Side-chain chemistry of a minibinder against a Nitrospira phage-related protein

A binder at this site must satisfy two kinds of chemistry at once. An exposed loop offers nonpolar side chains and open backbone groups, while the neighbouring strands are rich in arginine, whose charge is costly to bury without a partner. Acidic residues lie on a helix nearby. The target is a phage-related protein from Nitrospira, possibly a single domain of it, and the binder is a helical minibinder of 83 residues.

Target sequence: MKSITFHPKALAFIRDQSPLLKRELGEALRDLQKGISIGLPLSRPMPSVASGAHELRVRSTTTTVRVFYFVKLADTILVFHGFQKKTQKTPAHEIALGQRRLQEMVDGND

Starting binder sequence: MEKYSKEERALFKRAKEIFKYAFKNGKITKEEREKLIKALIESFEMPNFAKNVAKMSLDYFAEAIISHLNDNYGLDLSLEDIQ

Modelled complex:
């Protein structure tokens, strides 16, 4: 099974979510750890963030959140950004945060 | 598609309608439409697809597909555009 590493800001965001939303996210992340792929529409590539980065769509009854993740070659899943999306298009601010946070995780652990 | 449930087939049909709209309105190319259909088929073949979509309404599924098009193809579609 692959390991998971969270950017501190992504973990803080996730911890603030409802129990139902955290359960749905946990199930998806466990599937990824087992090597089970998730495709459209729950997951999609996010090349604007980085080649190999993906976005997971997680829903409760009233709220949808997005979680950026990257499956690292060394059997690690990096979960590096989460946000609530109110529009059909990801704001540039969230893309920029994703880029920075992924880089922090990659640079900070060499 | 005969191995998929009635509900799954409705989801697939709805996504194809969205792709057809984008193509006919010049928002994506023929090649991009074919790539999107292929990606959708690949998603339907994944082990947990049925579980992952079981709680989705047709409109929620459509919104997720539109979001993918908008972010990954640089579009500005809405559900109202497609009806």
């Amino acid at each position: 099974m692959k390991s998971i590493t969270f950017h501190p800001k992504a973990l803080a965001f996730i911890r603030d979510q409802s129990p139902l939303l955290k359960r749905e996210l946990g199930e998806a992340l466990r599937d990824l750890q087992k090597g089970i792929s998730i495709g459209l529409p729950l997951s999609r590539p996010m090349p604007s963030v980085a080649s190999g980065a993906h976005e997971l769509r997680v829903r409760s009854t009233t709220t949808t959140v997005r979680v950026f993740y990257f499956v690292k070659l060394a059997d690690t899943i990096l979960v590096f950004h989460g946000f609530q999306k109110k529009t059909q298009k990801t704001p540039a601010h969230e893309i920029a945060l994703g880029q920075r946070r992924l880089q922090e995780m990659v640079d900070g652990n060499d | 598609m005969e191995k998929y449930s009635k509900e799954e087939r409705a989801l697939f049909k709805r996504a194809k309608e969205i792709f057809k709209y984008a193509f006919k309105n010049g928002k994506i190319t023929k090649e991009e439409r074919e790539k999107l259909i292929k990606a959708l088929i690949e998603s339907f073949e994944m082990p947990n697809f049925a579980k992952n979509v079981a709680k989705m309404s047709l409109d929620y599924f459509a919104e997720a597909i539109i979001s993918h098009l908008n972010d990954n193809y640089g579009l500005d579609l809405s559900l109202e555009d497609i009806q």

All structures here are predicted, and every verdict on binding is computed from them rather than measured.

In the starting model, the binder's second and third helices meet the target loop from Ser37 to Leu42. Its fourth helix runs past the target's Pro41 towards Arg44, Arg57, Arg59, Arg66 and a second loop containing Lys85 and Thr90. Each candidate carries one or more swaps in the binder and is compared with the best design so far, initially this starting sequence.

The p.Tyr60His mutant is predicted to bind far less avidly than the starting design. Tyr60, on the fourth helix, lies against the target's Arg57 and Arg59, whereas the histidine variant has no reliable bound model. A broad aromatic ring suits arginine side chains, and the smaller, more polar imidazole may be a poor substitute.

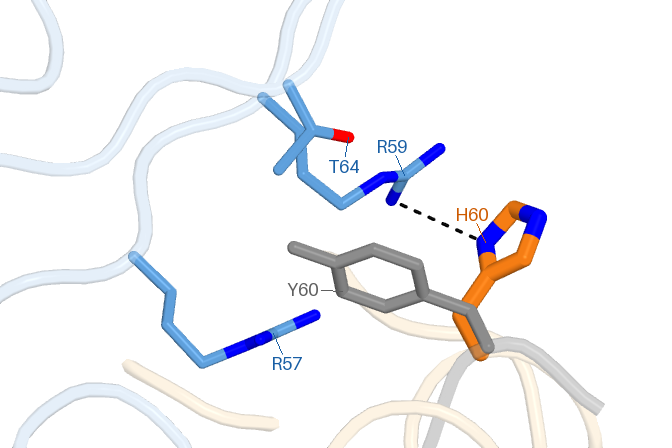
The p.Tyr60His swap near target Arg57, Arg59 and Thr64, with the old side chain in gray, the new one in orange and target residues in blue. In every panel, a dashed line is a polar contact in that particular model; the text counts only contacts that most of the models share.

The computed effect of p.Ala64Phe on binding is a large reduction. Ala64, one helical turn along, sits against the target's Pro41 and Arg57. With phenylalanine the complex cannot be placed with confidence, which suggests that a rigid ring does not fit this space.

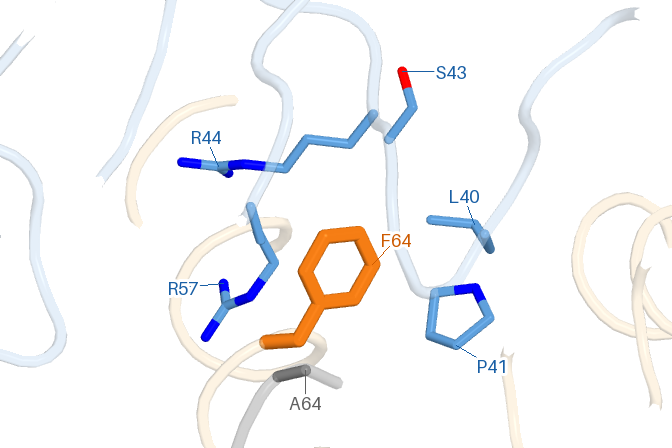
The p.Ala64Phe swap near target Leu40, Pro41, Arg44 and Arg57.

Together, p.Tyr60Val, p.Ile66Val and p.His68Gln appear to compromise predicted binding severely. The original fourth-helix residues contact the target at Arg57 and Arg59, at Gln88, and at Leu40 and Arg44, respectively. No dependable arrangement replaces them. Losing the tyrosine again is a plausible cause, but the swaps are not separated.

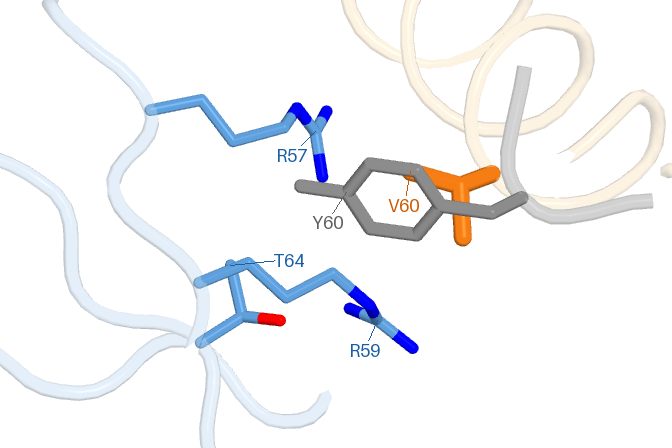
The p.Tyr60Val swap near target Arg57, Arg59 and Thr64.

The candidate with p.Asn48Gln, p.Ser67Arg, p.Asp71Val and p.Leu75Ala is expected to bind much less avidly, and its docking is uncertain. Originally, Asn48 hydrogen-bonds to target Asp31, Ser67 bonds to target Arg44 and Arg66, and Asp71 forms salt bridges with target Arg44 and Lys85; Leu75 is peripheral. Adding a positive charge while removing a negative one probably suits this basic patch badly.

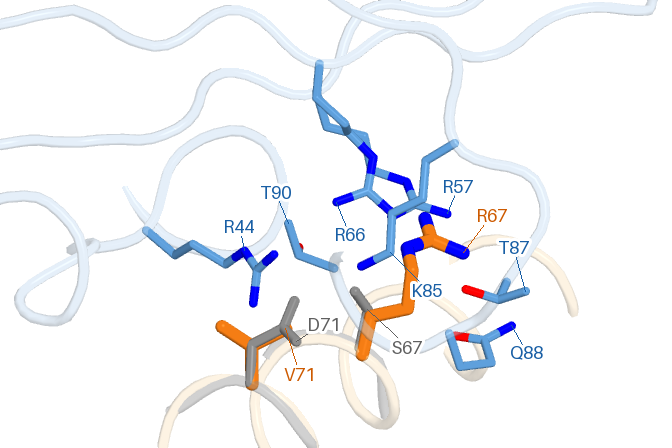
The p.Asp71Val and p.Ser67Arg swaps, laid onto the earlier pose, near target Arg44, Arg57, Arg66 and Lys85.

For p.Met46Tyr, p.Ser67Asp and p.Asn70Phe, the predicted effect is a steep reduction. The binder's loop residue Met46 rests on target Ser37, Ile38 and Gly39, while Asn70 grazes target Gln88 and Lys89. Aspartate at 67 would seem to complement the nearby arginines, but it arrives with two bulky rings, and without a trustworthy model their effects cannot be disentangled.

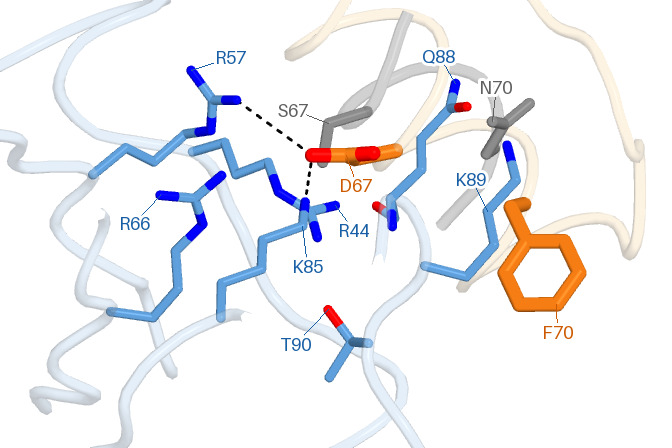
The p.Ser67Asp and p.Asn70Phe swaps near target Arg44, Arg66, Lys85, Gln88 and Lys89.

The set p.Ala39Ser, p.Lys51Gln, p.Asp71Gly and p.Asn72His appears to weaken modelled binding greatly, leaving no credible complex. Ala39 and Lys51 are marginal to the interface. Asp71, however, supplies salt bridges and hydrogen bonds to target Thr90, and Asn72 bonds to target Arg44 and the Pro45 backbone. Disruption of this polar network is the likeliest explanation.

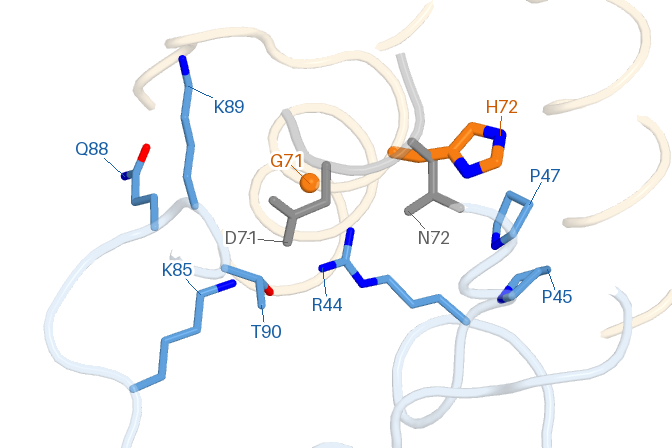
The p.Asp71Gly and p.Asn72His swaps near target Arg44, Pro45, Lys85 and Thr90.

The p.Phe49His and p.Ser67Glu double mutant is predicted to bind more avidly than the starting design. Phe49, on the third helix, only brushes the target, and His49 makes no lasting contact. Glu67 exchanges the serine's hydrogen bonds for salt bridges with target Arg57, Arg66 and Lys85, despite approaching the target's like-charged Glu55. The long acidic side chain probably drives the gain, though it is not tested alone. Both swaps are carried forward.

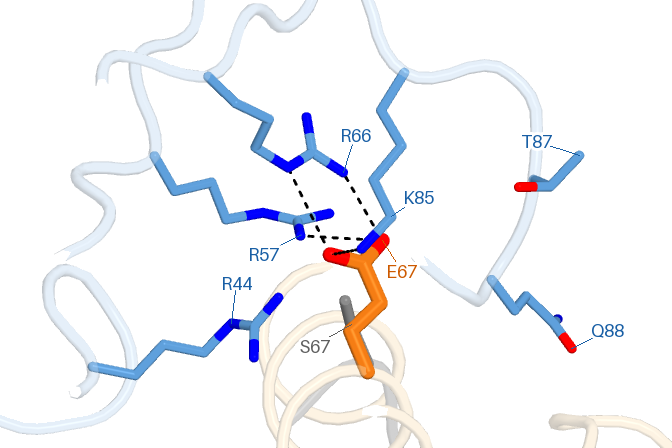
The p.Ser67Glu swap near target Arg44, Arg57, Arg66, Lys85 and Gln88.

Judged against this new best design so far, the computed effect of p.His68Thr is a reduction. His68 touches target Leu40 and Arg44, and threonine keeps only the arginine contact. The binder's Asn72 also loses its hydrogen bonds to target Arg44 and Pro45. In this setting, the smaller residue seems to leave its neighbours less well seated.

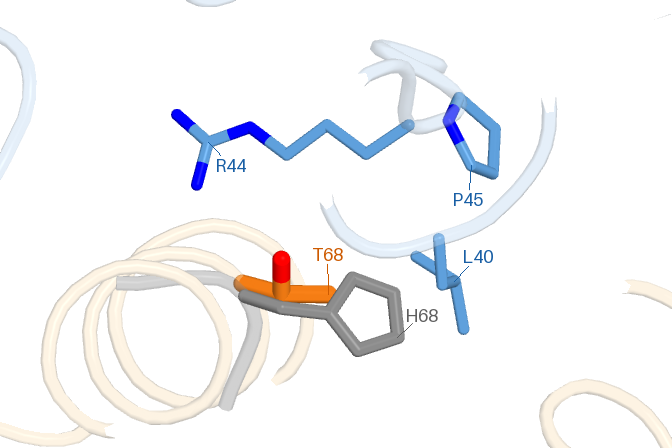
The p.His68Thr swap near target Leu40, Arg44 and Pro45.

Combining p.Ala39Leu, p.Ser43Ala, p.Ala64Asn and p.His68Tyr appears to damage predicted binding badly. The binder's Ser43 loses the hydroxyl that bonds to the backbone of target Leu40, a polar amide replaces the methyl beside target Pro41, and positions 39 and 68 grow next to that same loop. Any of these could matter, and no reliable structure emerges to distinguish them.

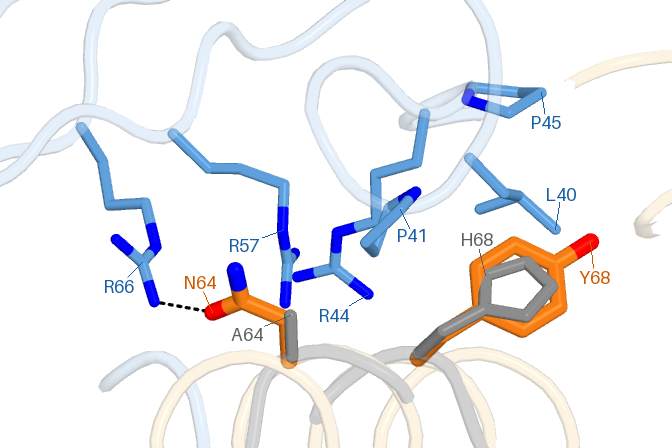
The p.Ala64Asn and p.His68Tyr swaps near target Leu40, Pro41, Arg44 and Arg57.

The p.Ser43Trp mutant is expected to bind less avidly than the best design so far. Like serine, this second-helix tryptophan contacts target Gly39 and bonds to the Leu40 backbone, and it additionally reaches target Pro41 and the Ile38 backbone. Elsewhere, the binder's Tyr60 loses a hydrogen bond to target Arg57. The richer local contacts do not explain the decline, although accommodating the indole may strain the fit.

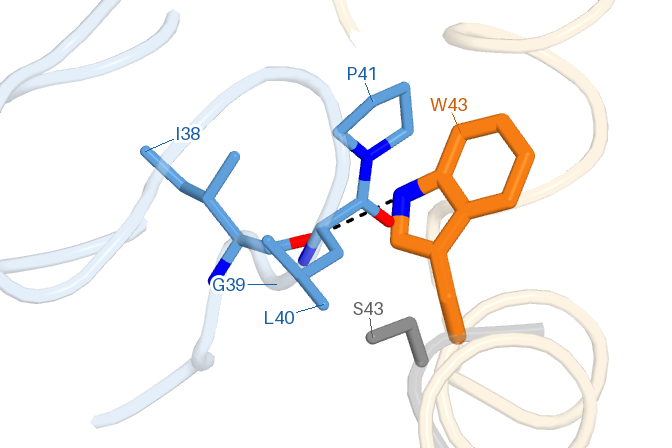
The p.Ser43Trp swap near target Ile38, Gly39, Leu40 and Pro41.

The modelled effect of p.Phe61Leu with p.Gly74Glu is a large reduction. Leu61 keeps the phenylalanine's contact with target Pro41 and adds target Leu40, while Glu74 finds no stable partner. The binder's Tyr60 and Glu63 lose polar bonds to target Arg57, with Glu63 turning to Arg59. These changes hardly account for so large a drop; the loop after the fourth helix may depend on glycine's flexibility.

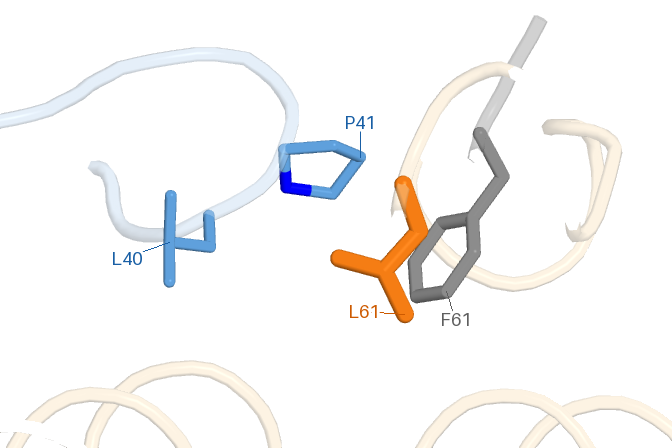
The p.Phe61Leu swap near target Leu40 and Pro41.

On its own, p.Phe61Ala appears to boost predicted binding. Alanine still touches target Pro41, and the binder's Leu11 and Val53 now reach that proline too, while binder Leu40 meets target Leu40. Removing the ring apparently lets the target loop settle among the helices. Tyr60 again loses its hydrogen bond to target Arg57, so that bond seems dispensable. Ala61 joins the best design so far.

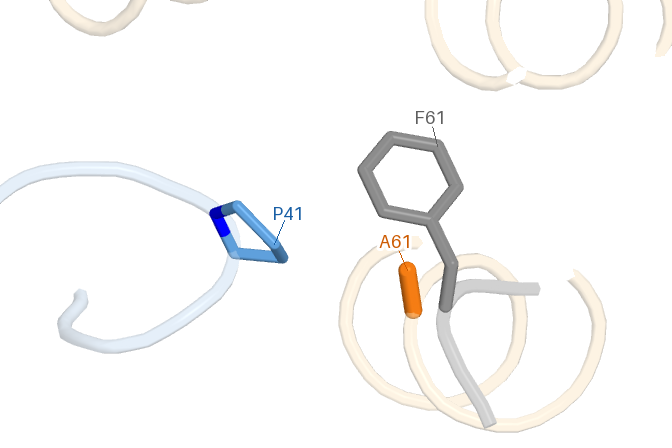
The p.Phe61Ala swap beside target Pro41.

The candidate bearing p.Tyr60Arg, p.Glu63Gln, p.Glu67Ile and p.Asp71Lys is predicted to bind far less avidly, with no convincing docked structure. It removes the tyrosine that meets target Arg57 and Arg59, neutralises the glutamate beside target Gln88, and abolishes the salt bridges from 67 and 71. With new positive charges facing a basic surface, repulsion is a reasonable inference.

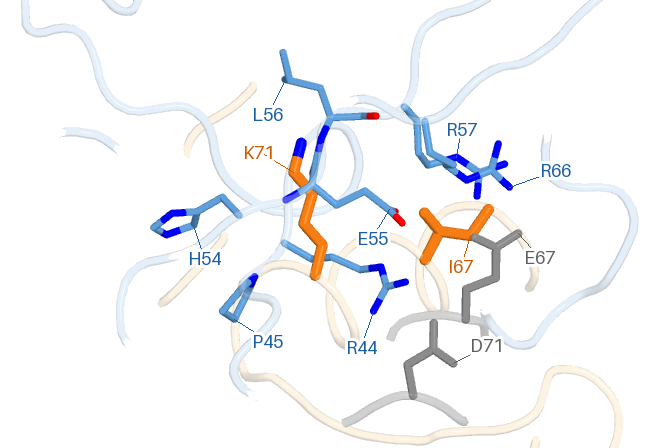
The p.Glu67Ile and p.Asp71Lys swaps, laid onto the earlier pose, near target Arg44, Glu55, Arg57 and Arg66.

The computed effect of p.Asn52Lys, p.Ala64Leu and p.Asp71Glu is an improvement. Lys52 retains the asparagine's contact with target Leu42, adds Ile38 and forms a salt bridge with target Asp31. Leu64 remains against target Pro41 and Arg57, and its backbone now bonds to that arginine. Glu71 preserves the aspartate's partners. Position 64 thus accepts more bulk than the phenylalanine result implied, perhaps because leucine is more adaptable or because Ala61 has made room. The swaps share the credit and all are kept.

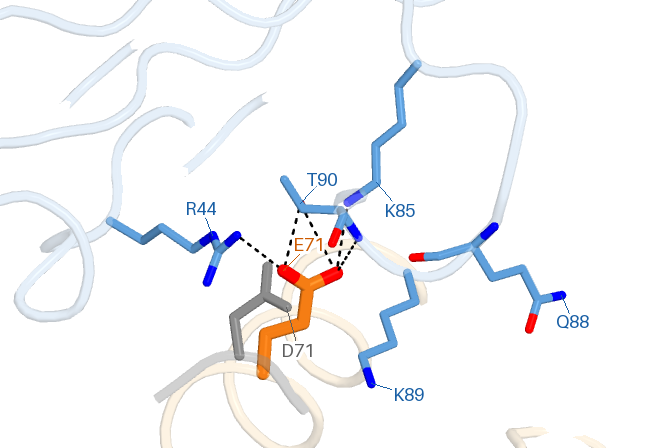
The p.Asp71Glu swap near target Arg44, Lys85, Lys89 and Thr90.

Introducing p.Leu11Phe, p.Leu40Ser and p.Met46Leu appears to impair modelled binding severely. Phe11, on the first helix, still meets target Pro41, and Ser40 remains marginal. Leu46 touches target Ile36 instead of the stretch from Ser37 to Gly39, and the binder's Lys52 loses its salt bridge to target Asp31. Altered packing within the binder may contribute, since two of these positions show little change in target contact.

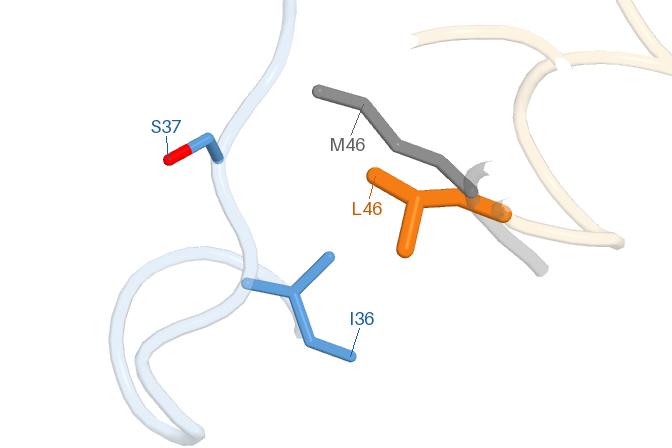
The p.Met46Leu swap near target Ile36 and Ser37, with the old binder laid onto the new pose.

The mutant with p.Phe19Ile, p.Ala39Gln, p.Asn48Arg and p.His68Thr is expected to bind more avidly than the best design so far. The binder shifts on the target, while position 19 stays out of contact. Unlike the marginal alanine, Gln39 lies against target Leu40 and Pro45 and makes a backbone-to-backbone hydrogen bond with Leu40. Arg48 turns a hydrogen bond with target Asp31 into a salt bridge, and the binder's His49 now bonds to Asp31 as well. Thr68 gives up the histidine's contact with target Pro45 but keeps Leu40 and Arg44 and bonds to Arg57. Threonine was unfavourable alone in an earlier design, so its value probably depends on its surroundings. All four swaps are retained.

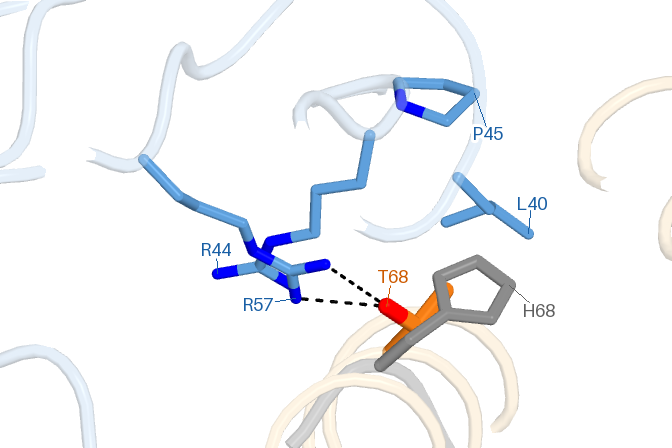
The p.His68Thr swap near target Leu40, Arg44, Pro45 and Arg57.

The predicted effect of p.Glu42Ile, p.Met46Gln and p.Val53Ile is roughly neutral. Ile42 lies more fully against target Ser37, Ile38 and Gly39 than glutamate does, while Gln46 and Ile53 keep their predecessors' partners. The binder's Glu71 gains a salt bridge to target Lys85 as Glu67 loses one to target Arg57. These changes may offset one another, and the swaps are not adopted.

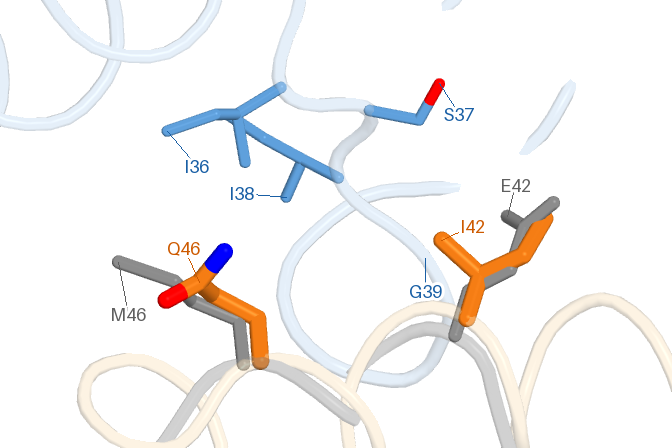
The p.Glu42Ile and p.Met46Gln swaps near target Ile36, Ser37, Ile38 and Gly39.

Jointly, p.Ser43Arg, p.Glu71Gln and p.Asn72Phe appear to undermine predicted binding greatly, and no secure complex is found. The original residues bond to the target's Gly39 and Leu40 backbone, to Arg44 and Thr90, and to Arg44 and Pro45, respectively. Crowding the loop while depriving Arg44 of both a countercharge and a hydrogen-bond partner probably costs too much.

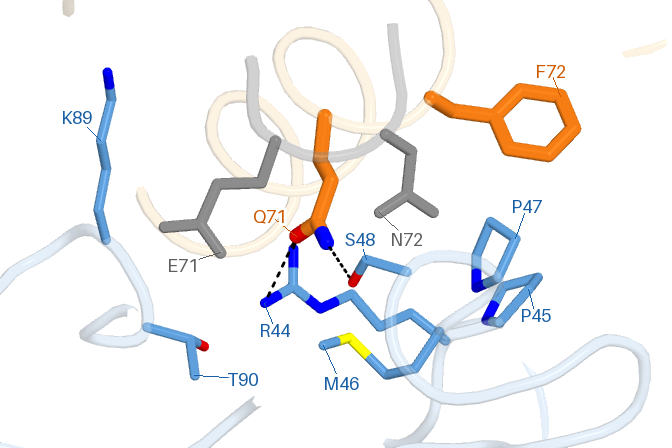
The p.Glu71Gln and p.Asn72Phe swaps near target Arg44, Pro45, Lys89 and Thr90.

The best design overall therefore carries p.Phe19Ile, p.Ala39Gln, p.Asn48Arg, p.Phe49His, p.Asn52Lys, p.Phe61Ala, p.Ala64Leu, p.Ser67Glu, p.His68Thr and p.Asp71Glu. It is predicted to bind far better than the starting design, with a confidently modelled interface.

Final binder sequence: MEKYSKEERALFKRAKEIIKYAFKNGKITKEEREKLIKQLIESFEMPRHAKKVAKMSLDYAAELIIETLNENYGLDLSLEDIQ

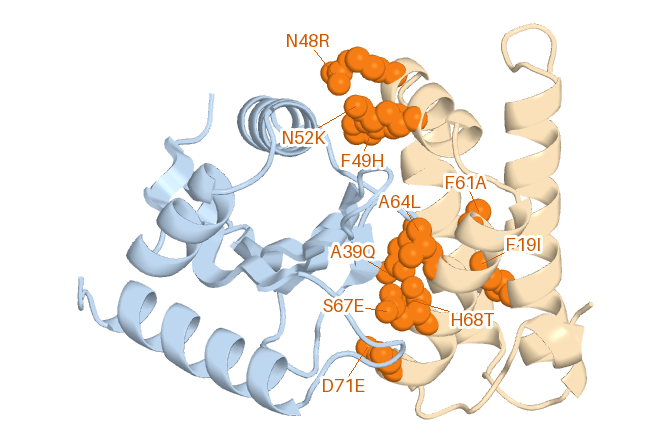
The final complex, with the target in pale blue, the binder in pale orange and side chains that differ from the start as orange spheres.

The predictions favor a binder whose charges mirror the site. On the fourth helix, they favor Glu67 facing target Arg57, Arg66 and Lys85, an acid at 71 facing Arg44 and Thr90, Asn72 bonding to Arg44 and Pro45, and Tyr60 against Arg59. On the third helix, they favor basic residues: Arg48 pairs with target Asp31, supported by His49, and Lys52 ends up paired with target Glu24 and Glu27. Around target Pro41, they favor alanine at 61 and moderate nonpolar side chains such as Val53, Met56 and Leu64, while Gln39 and a small Ser43 engage the loop's backbone. Threonine at 68 suits the final arrangement but is not a general preference.

Single swaps argue against histidine at 60 and against large rings at 43 and 64 in the designs where they were tried. Combined swaps argue, less directly, against removing the acid at 71, replacing Asn72 or pointing positive charge at the target's arginines. Around the loop, the predictions favor side chains that leave the target room to settle, even over larger ones that touch more of it.